# Minibinder variants against shikimate kinase

Target, shikimate kinase: MAEGTVHKGLILHKTIVFVGMMGAGKTAVGRTLAAQLGVMFRDSDHEIEEAANMTIAEIFARDGEPFFRRKESQVIERLLEGKPGVLSTGGGAFLSADNRQMISRMGVSVWLDADLDLLWERVRHKDTRPLLRTPDPKGTLRQLYEARVPVYAQADVAVPSAPGLSLDQMAKRVKAALLDNRPDVLEKVE

Starting binder: GMTQEEIEARADEIVSEEMKGILDKFIENAGNYPSHEDYLEEASDFIDLHHLLSEQMVKKLEAQ

Predicted starting complex, target first:
């Protein structure tokens, strides 16, 4: 693994990998935390597109989900081997037991834990979302939530979300949880 | 009977066909998003929905 760099009295030793539902704020909180830590932020779906030289839409049109999942695992492994940073993953990445074990070994998984009502309030207003094109969008979100929450609960660290928290407040909660419980990942240096 | 791998492949094929309209809309809108981040949010949601429906289809095929 590449060594971390000290930034404002903190050093990140392992990549922080955000997992969780659509609407949990993985990308927005991840960008904010990366800025606070002075490290790179990456989005795994963006990195998959770069590695495949194809958009997500092209991948699914040509090759389907099995190919996407194989590329996803390869990309996540490559990013974990690099310099420590913050990585946002798509909702399905953590469903692979191999991915969970790899993330826990080489990085740290952080579940942004938002309940169903909070998730629905965040997603219901974005009219471009494919979820909203289903016959029962909230019911579909509930099905996804019920299927995935038991898996996300296996993350190394869980950080609850709540209504009214700013991105800065959420990022500070993640930082505090890691400083308190995972000094092997995020260390305060004098 | 079908193997588990064959069931999963068949489920993926069925769901991909059922979601073609959503995929076509996604492709049609490519390049028109305010930012690449907005595109990636829709893409991530599409992936999640596709996977959910595939899991449900696997269960339907297994029950036959």
């Amino acid at each position: 693994m590449a060594e971390g760099t000290v930034h404002k009295g903190l050093i990140l030793h392992k990549t922080i990998v955000f997992v969780g539902m659509m609407g949990a704020g993985k990308t927005a909180v991840g960008r904010t935390l990366a800025a606070q830590l002075g490290v790179m932020f990456r989005d795994s779906d963006h990195e998959i597109e770069e590695a495949a030289n194809m958009t997500i839409a092209e991948i699914f049109a040509r090759d389907g989900e099995p190919f996407f999942r194989r590329k996803e695992s390869q990309v996540i492994e490559r990013l974990l081997e690099g310099k420590p940073g913050v990585l946002s993953t798509g909702g399905g990445a953590f469903l692979s037991a191999d991915n969970r074990q790899m993330i826990s070994r080489m990085g740290v998984s952080v579940w942004l834990d938002a309940d169903l009502d909070l998730l629905w309030e965040r997603v219901r207003h974005k009219d471009t979302r494919p979820l909203l094109r289903t016959p029962d969008p909230k019911g579909t979100l509930r099905q996804l939530y019920e299927a995935r929450v038991p898996v996300y609960a296996q993350a190394d660290v869980a950080v609850p979300s709540a209504p009214g928290l700013s991105l800065d407040q959420m990022a500070k909660r993640v930082k505090a949880a890691l400083l308190d419980n995972r000094p092997d990942v995020l260390e305060k240096v004098e | 009977g079908m193997t588990q791998e064959e069931i999963e492949a068949r489920a993926d094929e069925i769901v991909s066909e059922e979601m073609k309209g959503i995929l076509d809309k996604f492709i049609e809108n490519a390049g028109n998003y305010p930012s690449h981040e907005d595109y990636l949010e829709e893409a991530s949601d599409f992936i999640d929905l596709h996977h959910l429906l595939s899991e449900q289809m696997v269960k339907k095929l297994e029950a036959q």

All structures and binding effects here were computed rather than measured, and may be mistaken.

1. D48A left computed binding about level with the starting binder, which remained the running best. In binder helix 2, D48 had touched target M22 and formed a salt bridge with target R148, whereas alanine sat against target G91. Binder E55 took over the pairing with R148, which may have covered the loss.

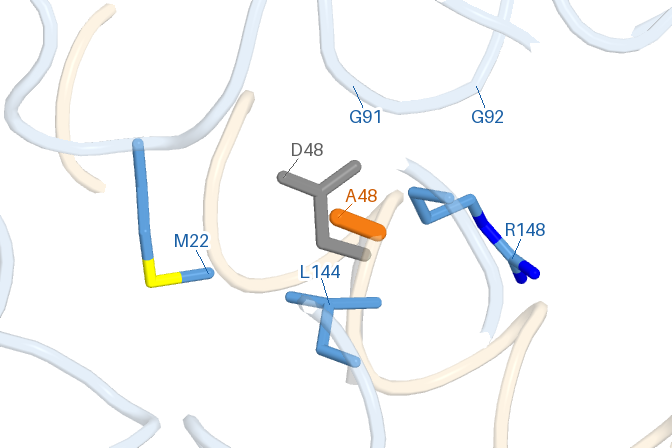
D48A near target M22, G91 and R148, with the old side chain gray, the new one orange and target residues blue. Here and below, any dashes link polar atoms that lie close in one sampled model; some don't hold up in repeat predictions, and the text doesn't count them.

2. With I27W, computed binding went down. The helix 1 isoleucine had only grazed target A57, while tryptophan lay across A57, E58 and A61. Binder L23 lost its own contact with A57, so the large ring may have crowded a useful neighbor.

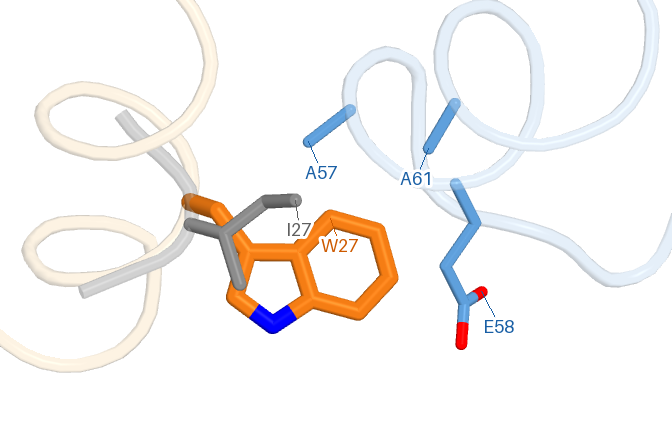
I27W beside target A57, E58 and A61.

3. D45F made little difference to computed binding and was set aside. This helix 2 position kept target M22 and P130 but exchanged a salt bridge with R129 for contacts with L131 and L144. Nonpolar packing plausibly made up for the missing charge pair.

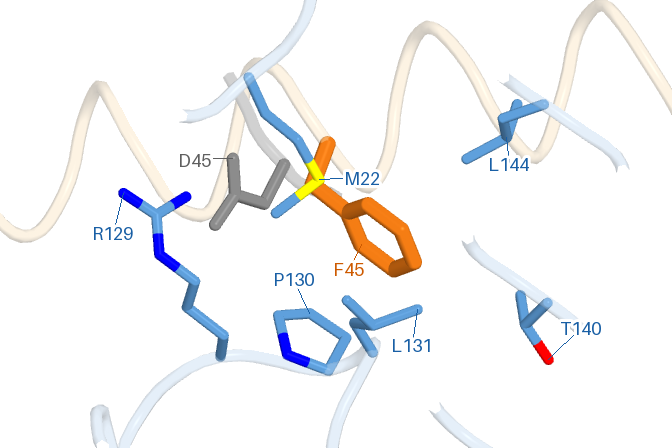
D45F among target M22, R129, P130, L131 and L144.

4. Computed binding held steady with Y39W, and tyrosine stayed. From helix 2, it had hydrogen-bonded to the target backbone at I56 and A57. Tryptophan instead rested against target T55 and A57, apparently an even trade.

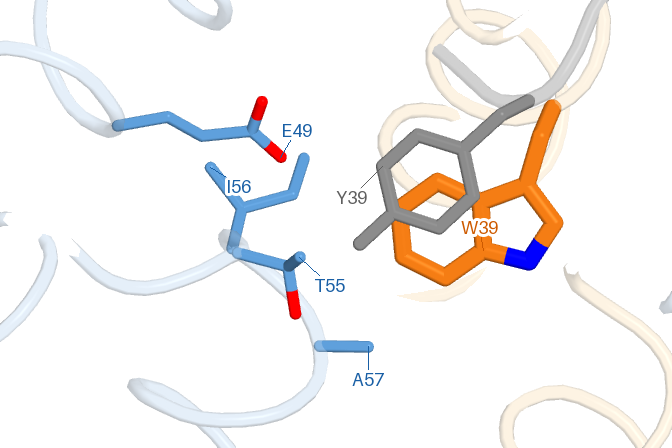
Y39W next to target T55, I56 and A57.

5. D48T sent computed binding down. Threonine touched target M22 and L144, and the salt bridge to target R148 again passed to binder E55. Since alanine had been tolerated, losing the charge was unlikely to be the whole cause. Contacts lost elsewhere, binder E42 with target T128 and binder L52 with target Q143, may have contributed.

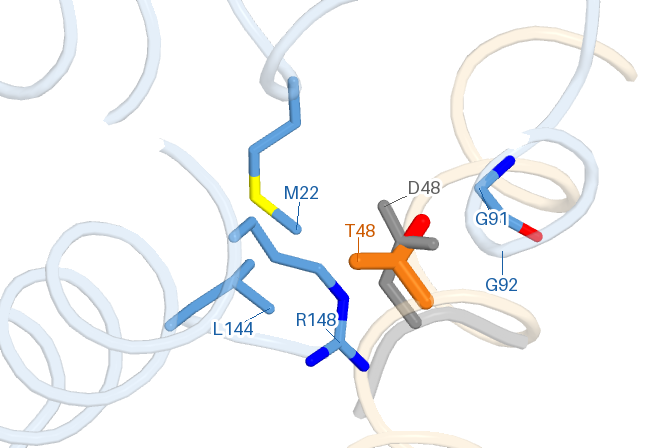
D48T with target M22, L144 and R148.

6. Computed binding went up with E42D, which became the running best. In helix 2, glutamate had leaned on target T128 and P130. Aspartate kept both and added a salt bridge to K126, a hydrogen bond to T128 and contact with R129. Being one carbon shorter probably placed the same charge better against this basic stretch of the target.

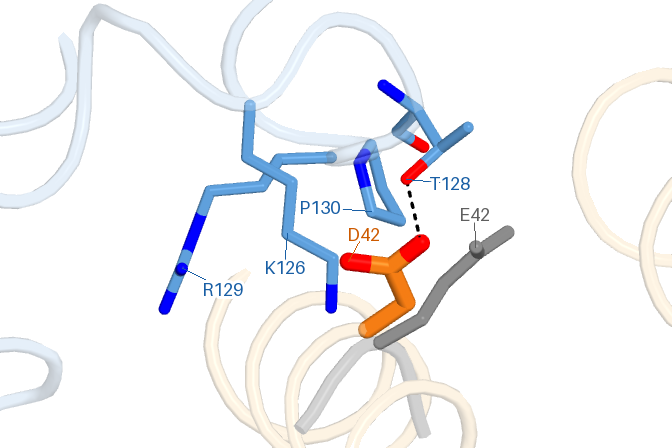
E42D against target K126, T128, R129 and P130.

7. D45W produced no clear change in computed binding and was not kept. Aspartate's salt bridge to target R129 gave way to packing against V123, R129, L131, L141 and L144, while contact with M22 remained. As with phenylalanine, the site seemed to accept either a charge pair or a hydrophobic ring.

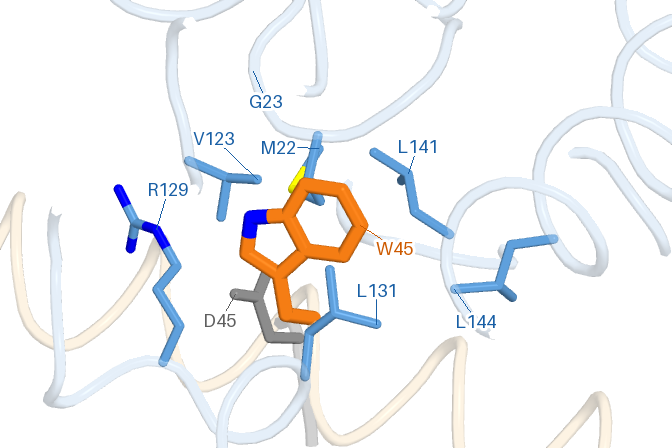
D45W among target M22, V123, R129, L131, L141 and L144.

8. L52V brought computed binding down. Leucine in helix 2 had spanned target Q143 and L144, but valine reached only L144, and binder D48 lost its contact with that residue. The longer side chain likely covered this target helix better.

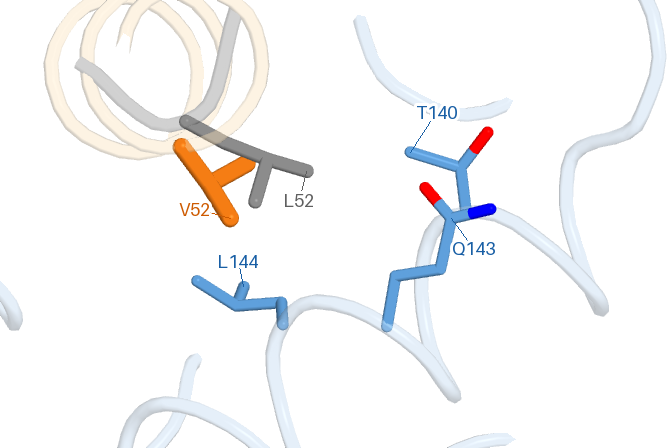
L52V beside target Q143 and L144.

9. With L40E, computed binding went down. The helix 2 leucine had rested on target D45 and H46. Glutamate hydrogen-bonded to H46 but brought a negative charge close to target D43 and E49, and repulsion probably outweighed the new bond.

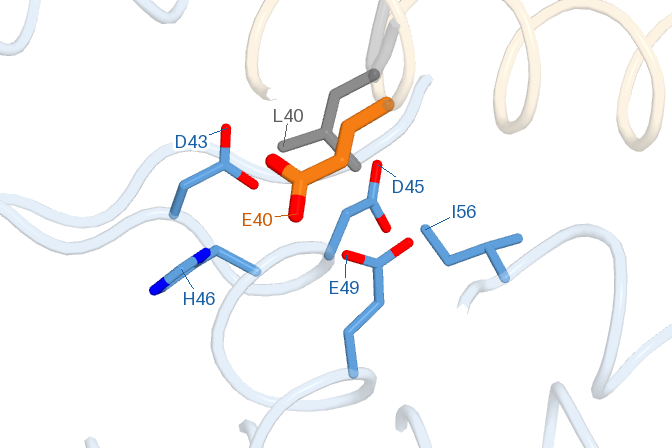
L40E near target D43, D45, H46 and E49.

10. I22Y/D42Q moved computed binding down. In helix 1, tyrosine kept isoleucine's contact with target P130 but lost R133. Glutamine at binder position 42 still touched target T128 and P130, without the K126 salt bridge or the T128 hydrogen bond. That loss fitted the apparent preference for aspartate, though neither mutation was tested alone.

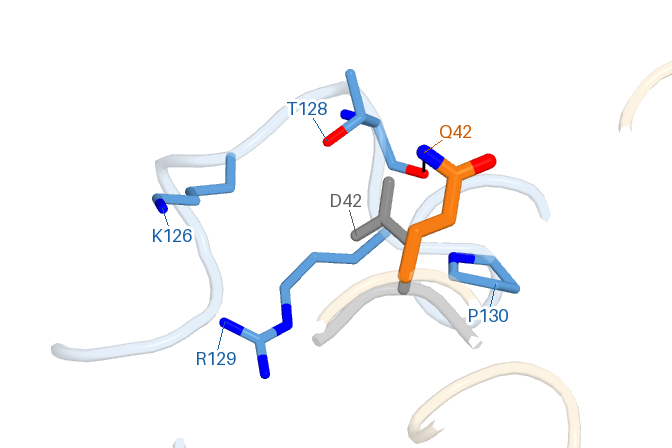
D42Q with target K126, T128, R129 and P130.

11. Q56S left computed binding essentially where it was, so glutamine stayed. It had hydrogen-bonded from helix 2 to target Q143, while the shorter serine found no lasting partner. The bond therefore seemed to contribute little.

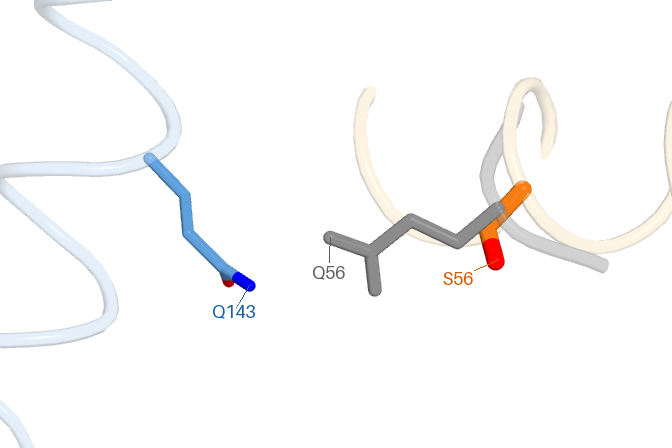
Q56S near target Q143.

12. L53F took computed binding up and joined E42D in the running best. Leucine at this helix 2 position had made no consistent target contact, whereas phenylalanine reached T134 and T140. Binder L49 also shifted from target T134 to L131. The larger ring probably extended the packed surface onto the two threonines.

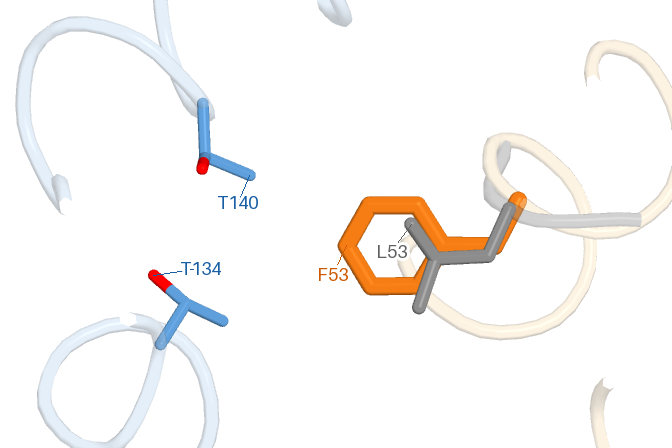
L53F beside target T134 and T140.

13. Computed binding went up with F26L, which was carried forward. The helix 1 phenylalanine had pressed on target A57, yet leucine only brushed A57 and P130, so its own contacts did not explain the gain. The smaller residue may have let its neighbors settle: binder I27 now met A57, and binder Y39 hydrogen-bonded to target T55.

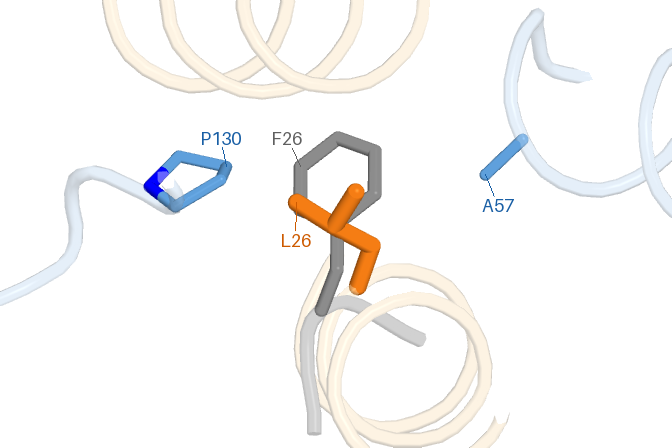
F26L near target A57 and P130.

14. L49R drove computed binding down. From helix 2, leucine had nestled against target M22, P130 and L131. Arginine kept only L131 of these and reached T140, while binder D42 lost its salt bridge to target K126. A long, charged side chain presumably suited this nonpolar patch poorly.

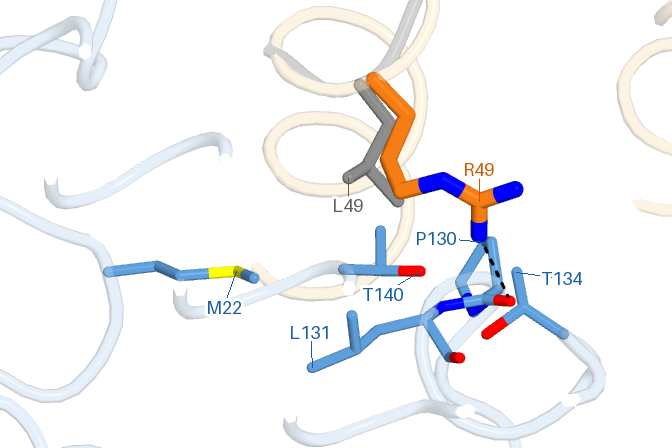
L49R among target M22, P130, L131 and T140.

15. With L23V/D38T, computed binding stayed about the same, and neither mutation was kept. In helix 1, valine only skimmed target A57 and A61, where leucine had packed. In helix 2, threonine lost aspartate's packing and backbone hydrogen bond with target K126. The contacts did not explain why these losses cost so little.

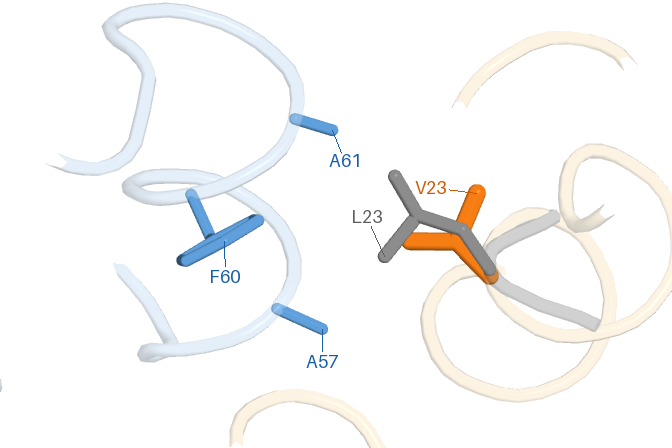
L23V next to target A57, F60 and A61.

16. M57E had no appreciable effect on computed binding, and the running best stood. Neither methionine nor glutamate engaged the target steadily from this helix 2 position, which likely explained the indifference.

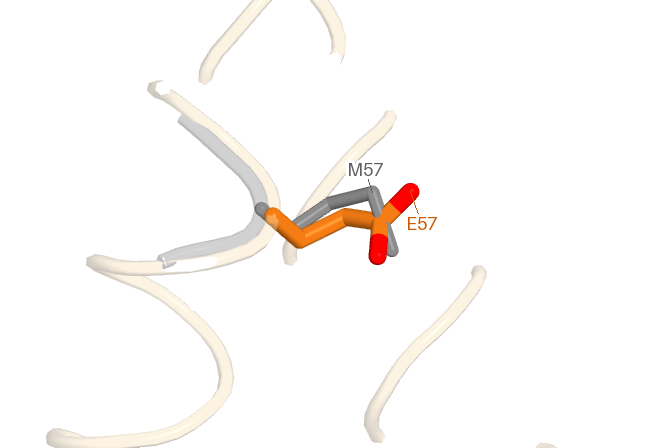
M57E, with no target residue close enough to be drawn.

17. K25D/D48V sent computed binding up, and both mutations were kept. In helix 1, lysine had sat near the similarly charged target R133, and aspartate replaced that arrangement with a salt bridge. Valine at binder position 48 gave up the salt bridge to target R148 and a hydrogen bond to the G92 backbone, keeping G91 and adding L144. The charge reversal was a plausible source of the gain, but no variant separated the two mutations.

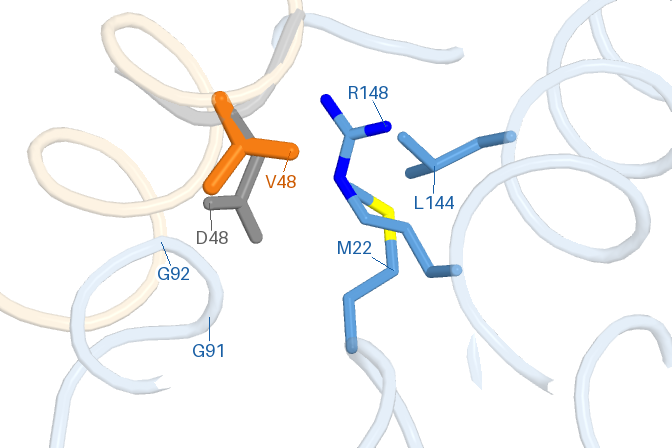
D48V near target G91, G92, L144 and R148.

The overall best carried K25D/F26L/E42D/D48V/L53F, with computed binding far above the start and a confidently predicted interface.

Its sequence: GMTQEEIEARADEIVSEEMKGILDDLIENAGNYPSHEDYLEDASDFIVLHHLFSEQMVKKLEAQ

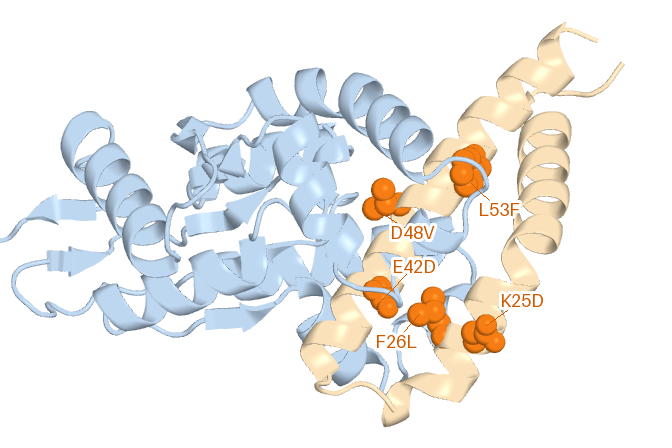
The whole final complex, with the target pale blue, the binder pale orange and side chains that differ from the start as orange spheres.

The predictions favored an interface carried mainly by binder helix 2, with acidic side chains facing the target's basic stretch from K126 to R133. A short aspartate at binder position 42 had the clearest support, and was accompanied by E41, D45 and, from helix 1, D25. They also favored sizeable hydrophobic residues on the binder: L40 against target D45 and H46, L49 against M22, P130 and L131, L52 against L144, and F53 against T134 and T140. Binder F46, I47 and H50 covered target F60 but were never varied.

In helix 1, the predictions preferred moderate aliphatic residues to aromatic ones, with leucine at 26 and isoleucine at 27. Binder positions 39, 45, 56 and 57 tolerated the replacements tried, and position 48 accepted alanine, or valine together with K25D. The choices to avoid, by computed binding, were glutamate at 40 beside the target's acidic patch, arginine at 49, a shorter side chain at 52, threonine at 48, tryptophan at 27 and the I22Y/D42Q pair.